Editing a nanobody against a heptose bisphosphate phosphatase

A loop proline, flanked by a cysteine and a histidine, is the landmark of this site on D,D-heptose 1,7-bisphosphate phosphatase from Katanobacteria. Around it lie a glycine-rich loop, helical aromatics and several glutamates.

The target, possibly one domain of the enzyme: MGKKKVLFLDRDGTLIREPENGVIDKLSDFRLLPDVIESLGKLKFAGYTFVIVSNQPGLGKGRINPEGFYEVHKEMLKLFAMDKIFFDEVLFCPHNEEENCECRKPKTGLLTEYLRNNDIDMERSFVIGDRHTDIELAKNLGVKSVRVSAENDSDAYFTSNSWKEIVRYILDYQF

The starting nanobody: EVQLVESGGGLVQAGGSLRLSCVASGINLRRYVMAWYRQPPGNERDWVATIYRGHSSYADSVKGRFTVSRDNAKNTLYLQMNSLEPEDTATYYCWDFNNTIWGQGTLVTVSS

The predicted pose of the binder on its target:
């Protein structure tokens, strides 16, 4: 009986398109990134479990309309569920950096209970995100990192702006 | 299913105090980021306060006057409101950032 292989996923700029103003609280602003559903489907078939970990400081500052935020969140989950893709947890930190909370990435506080309740295969697990703070989160967790970017990040184990390339990397090197 | 039920609202004179309660079922409050929002008459909901573990944060308009807290044993979130002003008049809602639909809220009216 093996440990869980987990992908710790950022949301904005990783699963969905990041808006110019950094706020997604209307369905009209919501779009999945190319190939995300197909890619997570392949990773699910390979035995990966998914957890979303996202900093959403607009909620803590009142910049995000909470009704619209929830509507977008439900639509995103519905689209994934139509292809039988489910998340073990979806975790948001609403704090600004100056609040010095324990949950805002790259701190690991949002994951404390998840990590306590699950036996994680650290060597086969990844953090995937579009920001350097996701790379730092991976280091703090002791897992590998993938940077979603057109520009190489030498601190990441792999960098690509293509979900198809990311899937190939994960599947080709996980034996 | 998640259910949040707010209570403790009422009519209060300016300068007065109220404590609001939010009783949760279907979730365990200690696991999630919880917040208070308020909706002034005819306006959109505004963020008031957030709590997660030992960290709390407040909108500038209420900082120093309002305190958010919770009792994990009672699965209840609180908002202590002091030095109330007429502009604090609103329906107050509690919120779980991950799972919640809005409840009915609890109306606070501050008279001058």
């Amino acid at each position: 009986m093996g440990k869980k292989k987990v992908l710790f996923l950022d949301r904005d700029g990783t699963l969905i398109r990041e808006p110019e103003n950094g706020v997604i609280d209307k369905l009209s602003d919501f779009r999945l990134l190319p190939d995300v559903i197909e890619s997570l489907g392949k990773l699910k078939f390979a035995g990966y479990t998914f957890v979303i970990v996202s900093n959403q400081p607009g909620l803590g500052k009142g910049r995000i309309n909470p009704e619209g935020f929830y509507e977008v969140h439900k639509e995103m989950l519905k689209l994934f569920a139509m292809d039988k893709i489910f998340f073990d947890e979806v975790l948001f930190c609403p704090h600004n950096e100056e609040e010095n909370c324990e949950c805002r990435k790259p701190k690991t506080g949002l994951l404390t209970e998840y990590l306590r309740n699950n036996d994680i295969d650290m060597e086969r697990s990844f953090v995937i995100g579009d920001r350097h703070t996701d790379i730092e989160l991976a280091k703090n967790l002791g897992v590998k990192s993938v940077r979603v970017s057109a520009e190489n990040d030498s601190d990441a184990y792999f960098t690509s702006n293509s979900w198809k390339e990311i899937v190939r990397y994960i599947l080709d090197y996980q034996f | 299913e998640v259910q949040l039920v707010e209570s403790g609202g009422g009519l209060v004179q300016a300068g007065g105090s109220l404590r609001l309660s939010c009783v949760a079922s279907g979730i365990n409050l200690r696991r999630y980021v919880m917040a208070w929002y308020r909706q002034p008459p005819g306006n959109e909901r505004d963020w008031v306060a957030t709590i997660y573990r030992g960290h709390s944060s407040y909108a500038d308009s209420v900082k120093g006057r309002f305190t958010v807290s919770r009792d994990n044993a009672k699965n209840t979130l609180y908002l202590q409101m002091n030095s109330l002003e007429p502009e604090d008049t609103a329906t107050y809602y509690c919120w779980d950032f991950n799972n919640t639909i809005w409840g009915q809220g609890t109306l606070v009216t501050v008279s001058s």

All structures and binding outcomes here are computed, and none has been measured. Numbering runs sequentially along each chain, without an antibody scheme. Edits are always in the binder, and each mutant is compared with the best design so far, the reference.

The predicted affinity of I101V comes out about even with the starting design. Ile101 in CDR3 only grazes the target's Tyr70, and valine makes no steady contact, so there is probably little to lose. The reference stays.

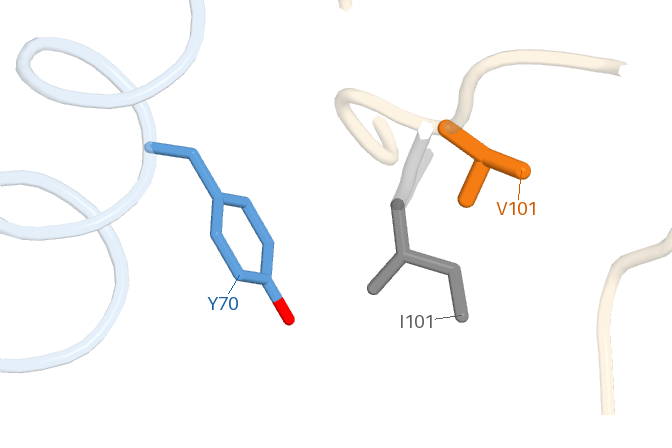
I101V beside target Tyr70, with the old side chain gray, the new one orange and target residues blue. In every panel, a dashed line is a polar contact in that particular model; the text counts only contacts that most of the models share.

For F97W, the computed consequence for complex formation is a large gain. In CDR3, Phe97 rests on the target's Leu59 and Pro94, whereas tryptophan reaches Leu59, Ile64, Pro66 and Phe69. The pose shifts, and binder Tyr37, Tyr52 and Ser57 each give up a hydrogen bond. The broader ring presumably buries enough hydrophobic surface to outweigh that. This mutant becomes the reference.

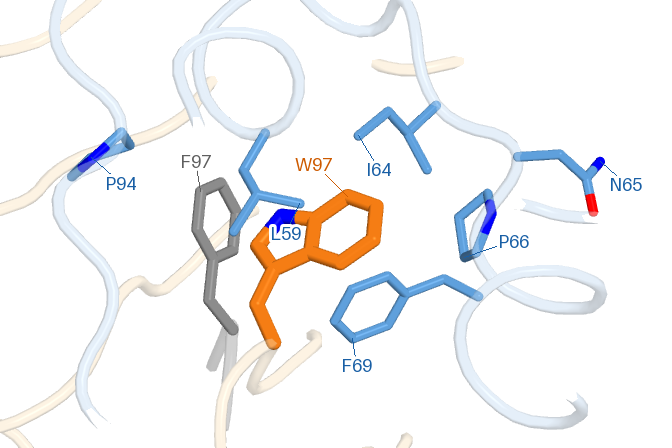
F97W with target Leu59, Ile64, Pro66, Phe69 and Pro94.

Binding after T50N, Y52N and N98Q is predicted to be far weaker. No reliable complex emerges, so only the old contacts offer clues. In CDR2, Thr50 sits against target Gly60, and Tyr52 covers Pro94, His95, Cys103 and Leu110. In CDR3, Asn98 hydrogen-bonds to the target's Val90 backbone. Losing the tyrosine ring is a plausible cause, but the edits are not separated, and none is kept.

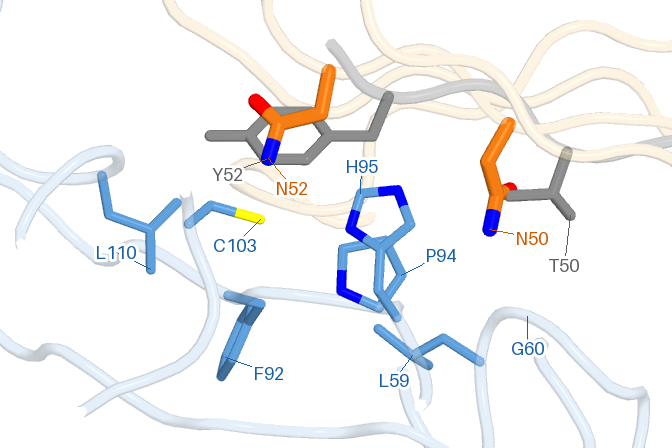
Y52N and T50N near target Gly60, Pro94, His95, Cys103 and Leu110.

R31P is likely a major setback, going by the prediction. Arg31 in CDR1 forms salt bridges with the target's Glu89 and Glu113, while the proline mutant has no convincing placement. Proline removes the charge and restricts the backbone, and either could be responsible. Arginine stays.

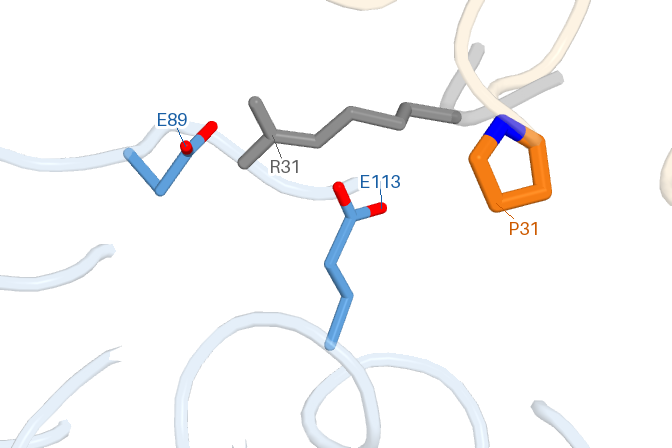
R31P with target Glu89 and Glu113.

With R31N, T50D and W95L, modelled affinity falls far behind the reference. The docking is too uncertain to read. The edits remove Arg31's salt bridges, put an acid where Thr50 meets target Gly60, and shrink the CDR3 side chain lying on target Pro66. Any of these could hurt, and all are dropped.

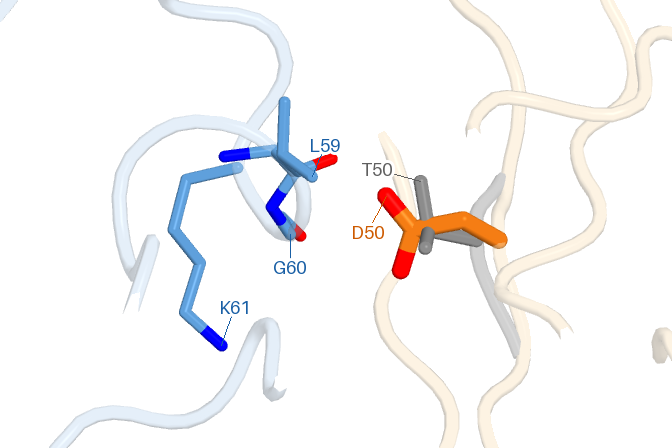
T50D laid onto the earlier design's pose, near target Leu59, Gly60 and Lys61.

R30S with S57D brings a predicted gain in complex formation. In CDR1, Ser30 gives up arginine's salt bridge to target Glu113. In CDR2, Asp57 exchanges serine's hydrogen bond to the Gly60 backbone for packing and a salt bridge with target Lys61, although it also sits near the like-charged Glu99. The new ion pair may explain the gain, but neither edit is tested alone. Both enter the reference.

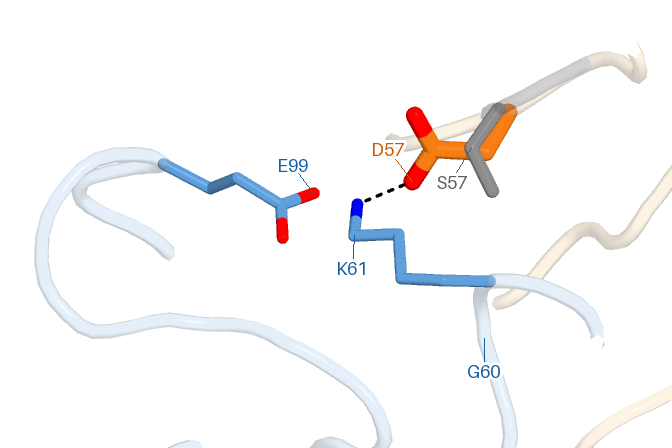
S57D with target Gly60, Lys61 and Glu99.

Binding after Y52M is computed to be much weaker. Tyrosine spans the target's Pro94, His95, Cys103 and Leu110, and with methionine the nanobody finds no dependable pose. Hydrophobicity alone seems insufficient here, perhaps because a flexible chain cannot replace a flat ring against proline and histidine. The reference stands.

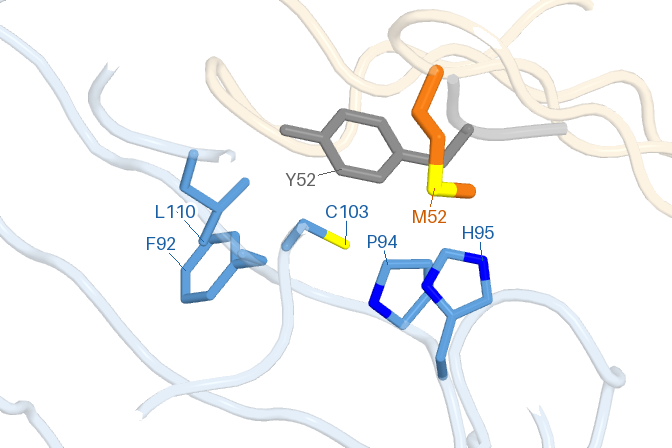
Y52M with target Phe92, Pro94, His95, Cys103 and Leu110.

S30P, W95H and N98S together are expected to be a severe setback. There is no trustworthy complex to inspect. Ser30 hardly reaches the target, but proline could distort CDR1. Histidine offers target Pro66 less surface than Trp95 does, and serine may be too short for Asn98's bond to the Val90 backbone. The blame cannot be divided, and none is carried forward.

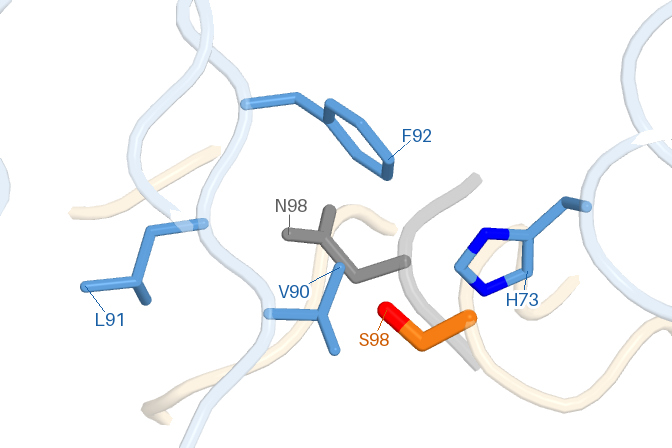
N98S near target His73, Val90 and Phe92.

The predicted affinity of T100G comes out ahead. Thr100 in CDR3 lies against the target's Phe69, Tyr70 and His73, while glycine merely brushes Tyr70. Elsewhere, binder Trp95 gains packing on Tyr70 and Trp47 on Gly60, though the Arg31 bridge to Glu113 and the Asn98 bond to Val90 drop out. The contacts give no clear explanation, but glycine may let the loop settle more comfortably. This is the new reference.

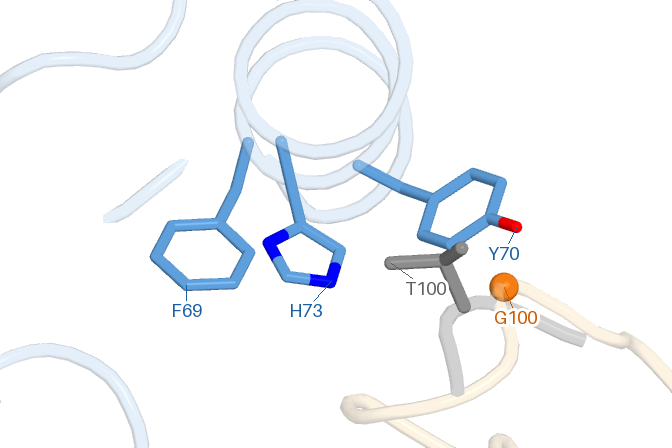
T100G with target Phe69, Tyr70 and His73.

H55K makes little computed difference to complex formation. Both side chains at this CDR2 position pack against target His95 and Cys101. Lysine adds a hydrogen bond to the Glu99 backbone, while binder Thr50 loses one to target Leu59, so the changes may cancel. The reference is unchanged.

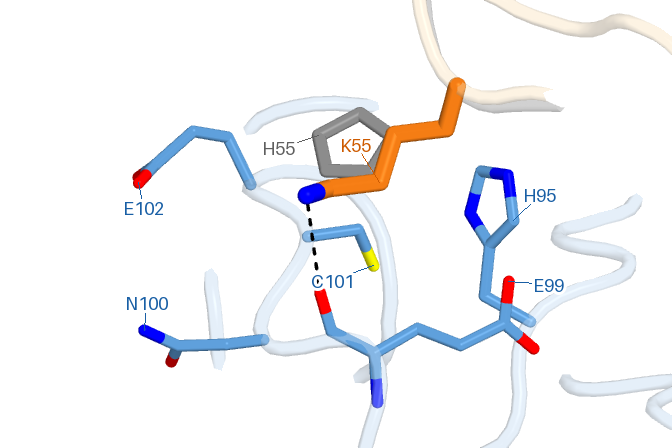
H55K with target His95, Glu99 and Cys101.

Binding after V33I, Y52F and H55K is predicted to be stronger. In CDR1, Ile33 extends valine's contact with target Pro94 to Phe92. Phe52 keeps all of tyrosine's packing, suggesting that the hydroxyl is dispensable, and gains a backbone hydrogen bond to His95. Lys55 again reaches the Glu99 backbone. Since H55K alone is about neutral, a snugger fit around Pro94 is a reasonable guess, though no single edit can claim it. All three join the reference.

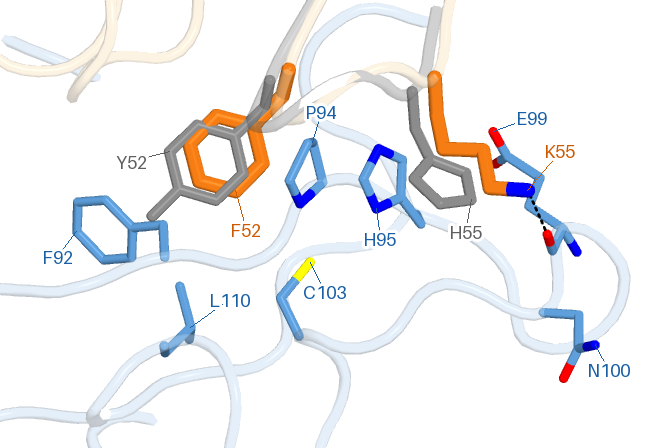
Y52F and H55K near target Pro94, His95, Glu99, Cys103 and Leu110.

R31V, I33V and T50N are likely a big step back, according to the modelling. Val31 touches target Glu113 but cannot form arginine's salt bridges. Val33 still meets Phe92 and Pro94, and Asn50 stays against Gly60 without threonine's hydrogen bond. The lost charge is the leading suspect, and the mutant is set aside.

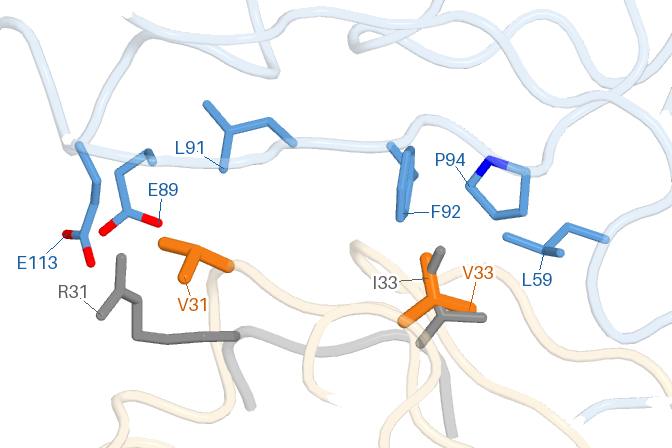
I33V and R31V with target Glu89, Phe92, Pro94 and Glu113.

For I33P, F52S and N98R, computed affinity comes out far behind. Pro33 loses target Phe92, and Ser52 retains only Pro94 from the ring's broad patch. Arg98 gains a salt bridge to target Glu89, while framework Arg45 loses its own to Glu67. The new ion pair apparently cannot make up for so much lost packing. The reference holds.

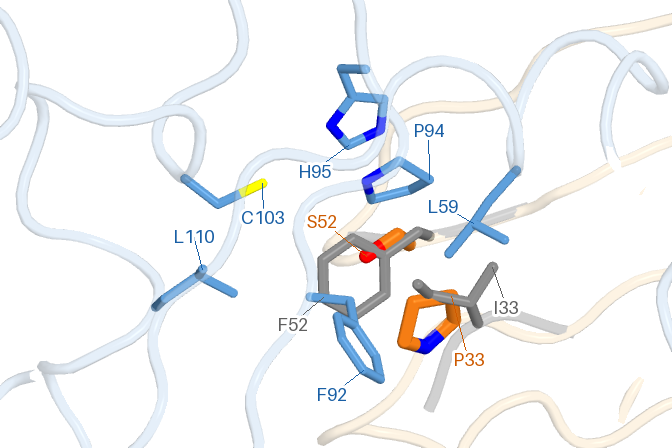
F52S and I33P near target Phe92, Pro94, His95, Cys103 and Leu110.

T50N alone has essentially no predicted effect on complex formation. Threonine hydrogen-bonds to the target's Gly60 backbone, and asparagine bonds to neighbouring Leu59 instead, so either seems to suit this loop. That points toward the accompanying edits in the earlier mutants containing T50N. Threonine stays.

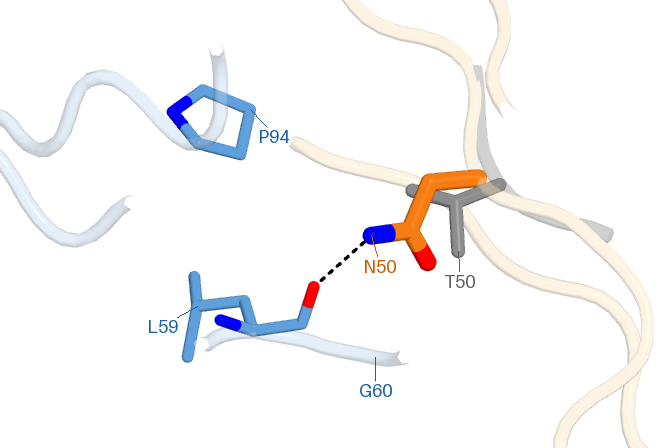
T50N with target Leu59, Gly60 and Pro94.

Binding after I33Y, T50E and F52W is expected to be far weaker. The mutant yields no credible docked structure. Larger rings at 33 and 52 may crowd each other over target Pro94, and glutamate brings a charge up to the Gly60 backbone. These remain guesses, and the edits are discarded.

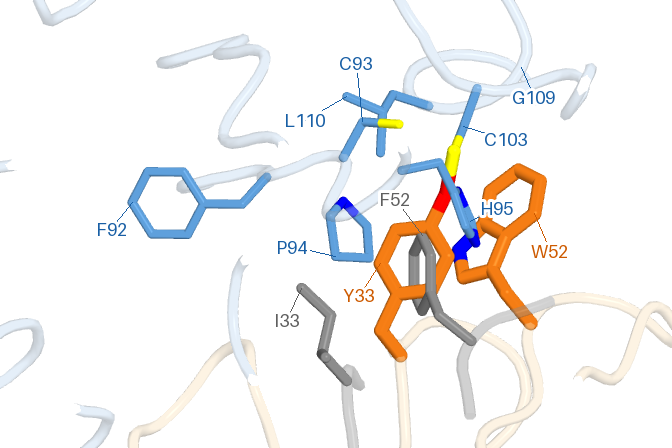
F52W and I33Y near target Phe92, Pro94, His95, Cys103 and Leu110.

R31I is predicted to be a setback. Isoleucine packs against target Glu113 but forfeits the salt bridges to it and Glu89, and binder Phe52 loses its backbone bond to His95. A new hydrogen bond from binder Tyr32 to Glu89 does not appear to compensate. Unlike proline, isoleucine leaves the backbone unlocked, so this is cleaner evidence that the charge matters. Arginine is retained.

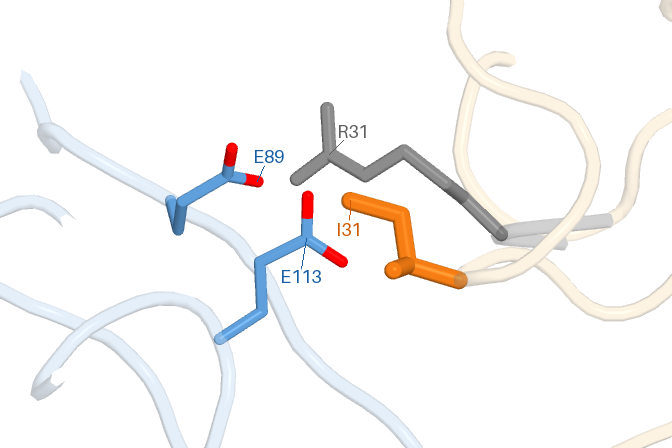
R31I with target Glu89 and Glu113.

The best design overall carries R30S, V33I, Y52F, H55K, S57D, F97W and T100G. It is predicted to bind far better than the start, with a confidently modelled interface.

Its sequence: EVQLVESGGGLVQAGGSLRLSCVASGINLSRYIMAWYRQPPGNERDWVATIFRGKSDYADSVKGRFTVSRDNAKNTLYLQMNSLEPEDTATYYCWDWNNGIWGQGTLVTVSS

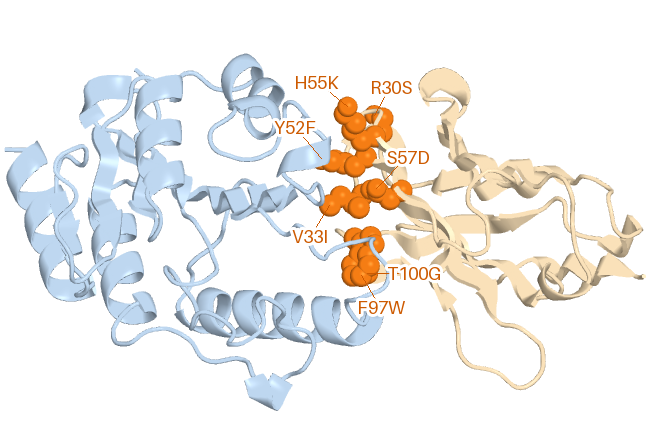
The final complex, with the target pale blue, the binder pale orange and side chains that differ from the start as orange spheres.

The predictions favor a binder that covers two hydrophobic patches. One takes tryptophan at 97, against the target's Leu59, Ile64, Pro66 and Phe69, with binder Trp95 alongside on Pro66 and Tyr70. The other, around target Pro94, takes phenylalanine or tyrosine at 52 and isoleucine or valine at 33. Arginine is preferred at 31, facing Glu89 and Glu113. Aspartate at 57 pairs with target Lys61, though its benefit is not isolated, and the unedited framework Arg45 and Trp102 meet Glu67.

Glycine is favored over threonine at 100. Position 50 accepts threonine or asparagine, 55 histidine or lysine, and 101 isoleucine or valine. The changes to avoid are removing the charge at 31 and the ring at 52. Acids at 50, smaller residues at 95, and oversized rings at 33 and 52 also deserve caution, although they appear only in combinations.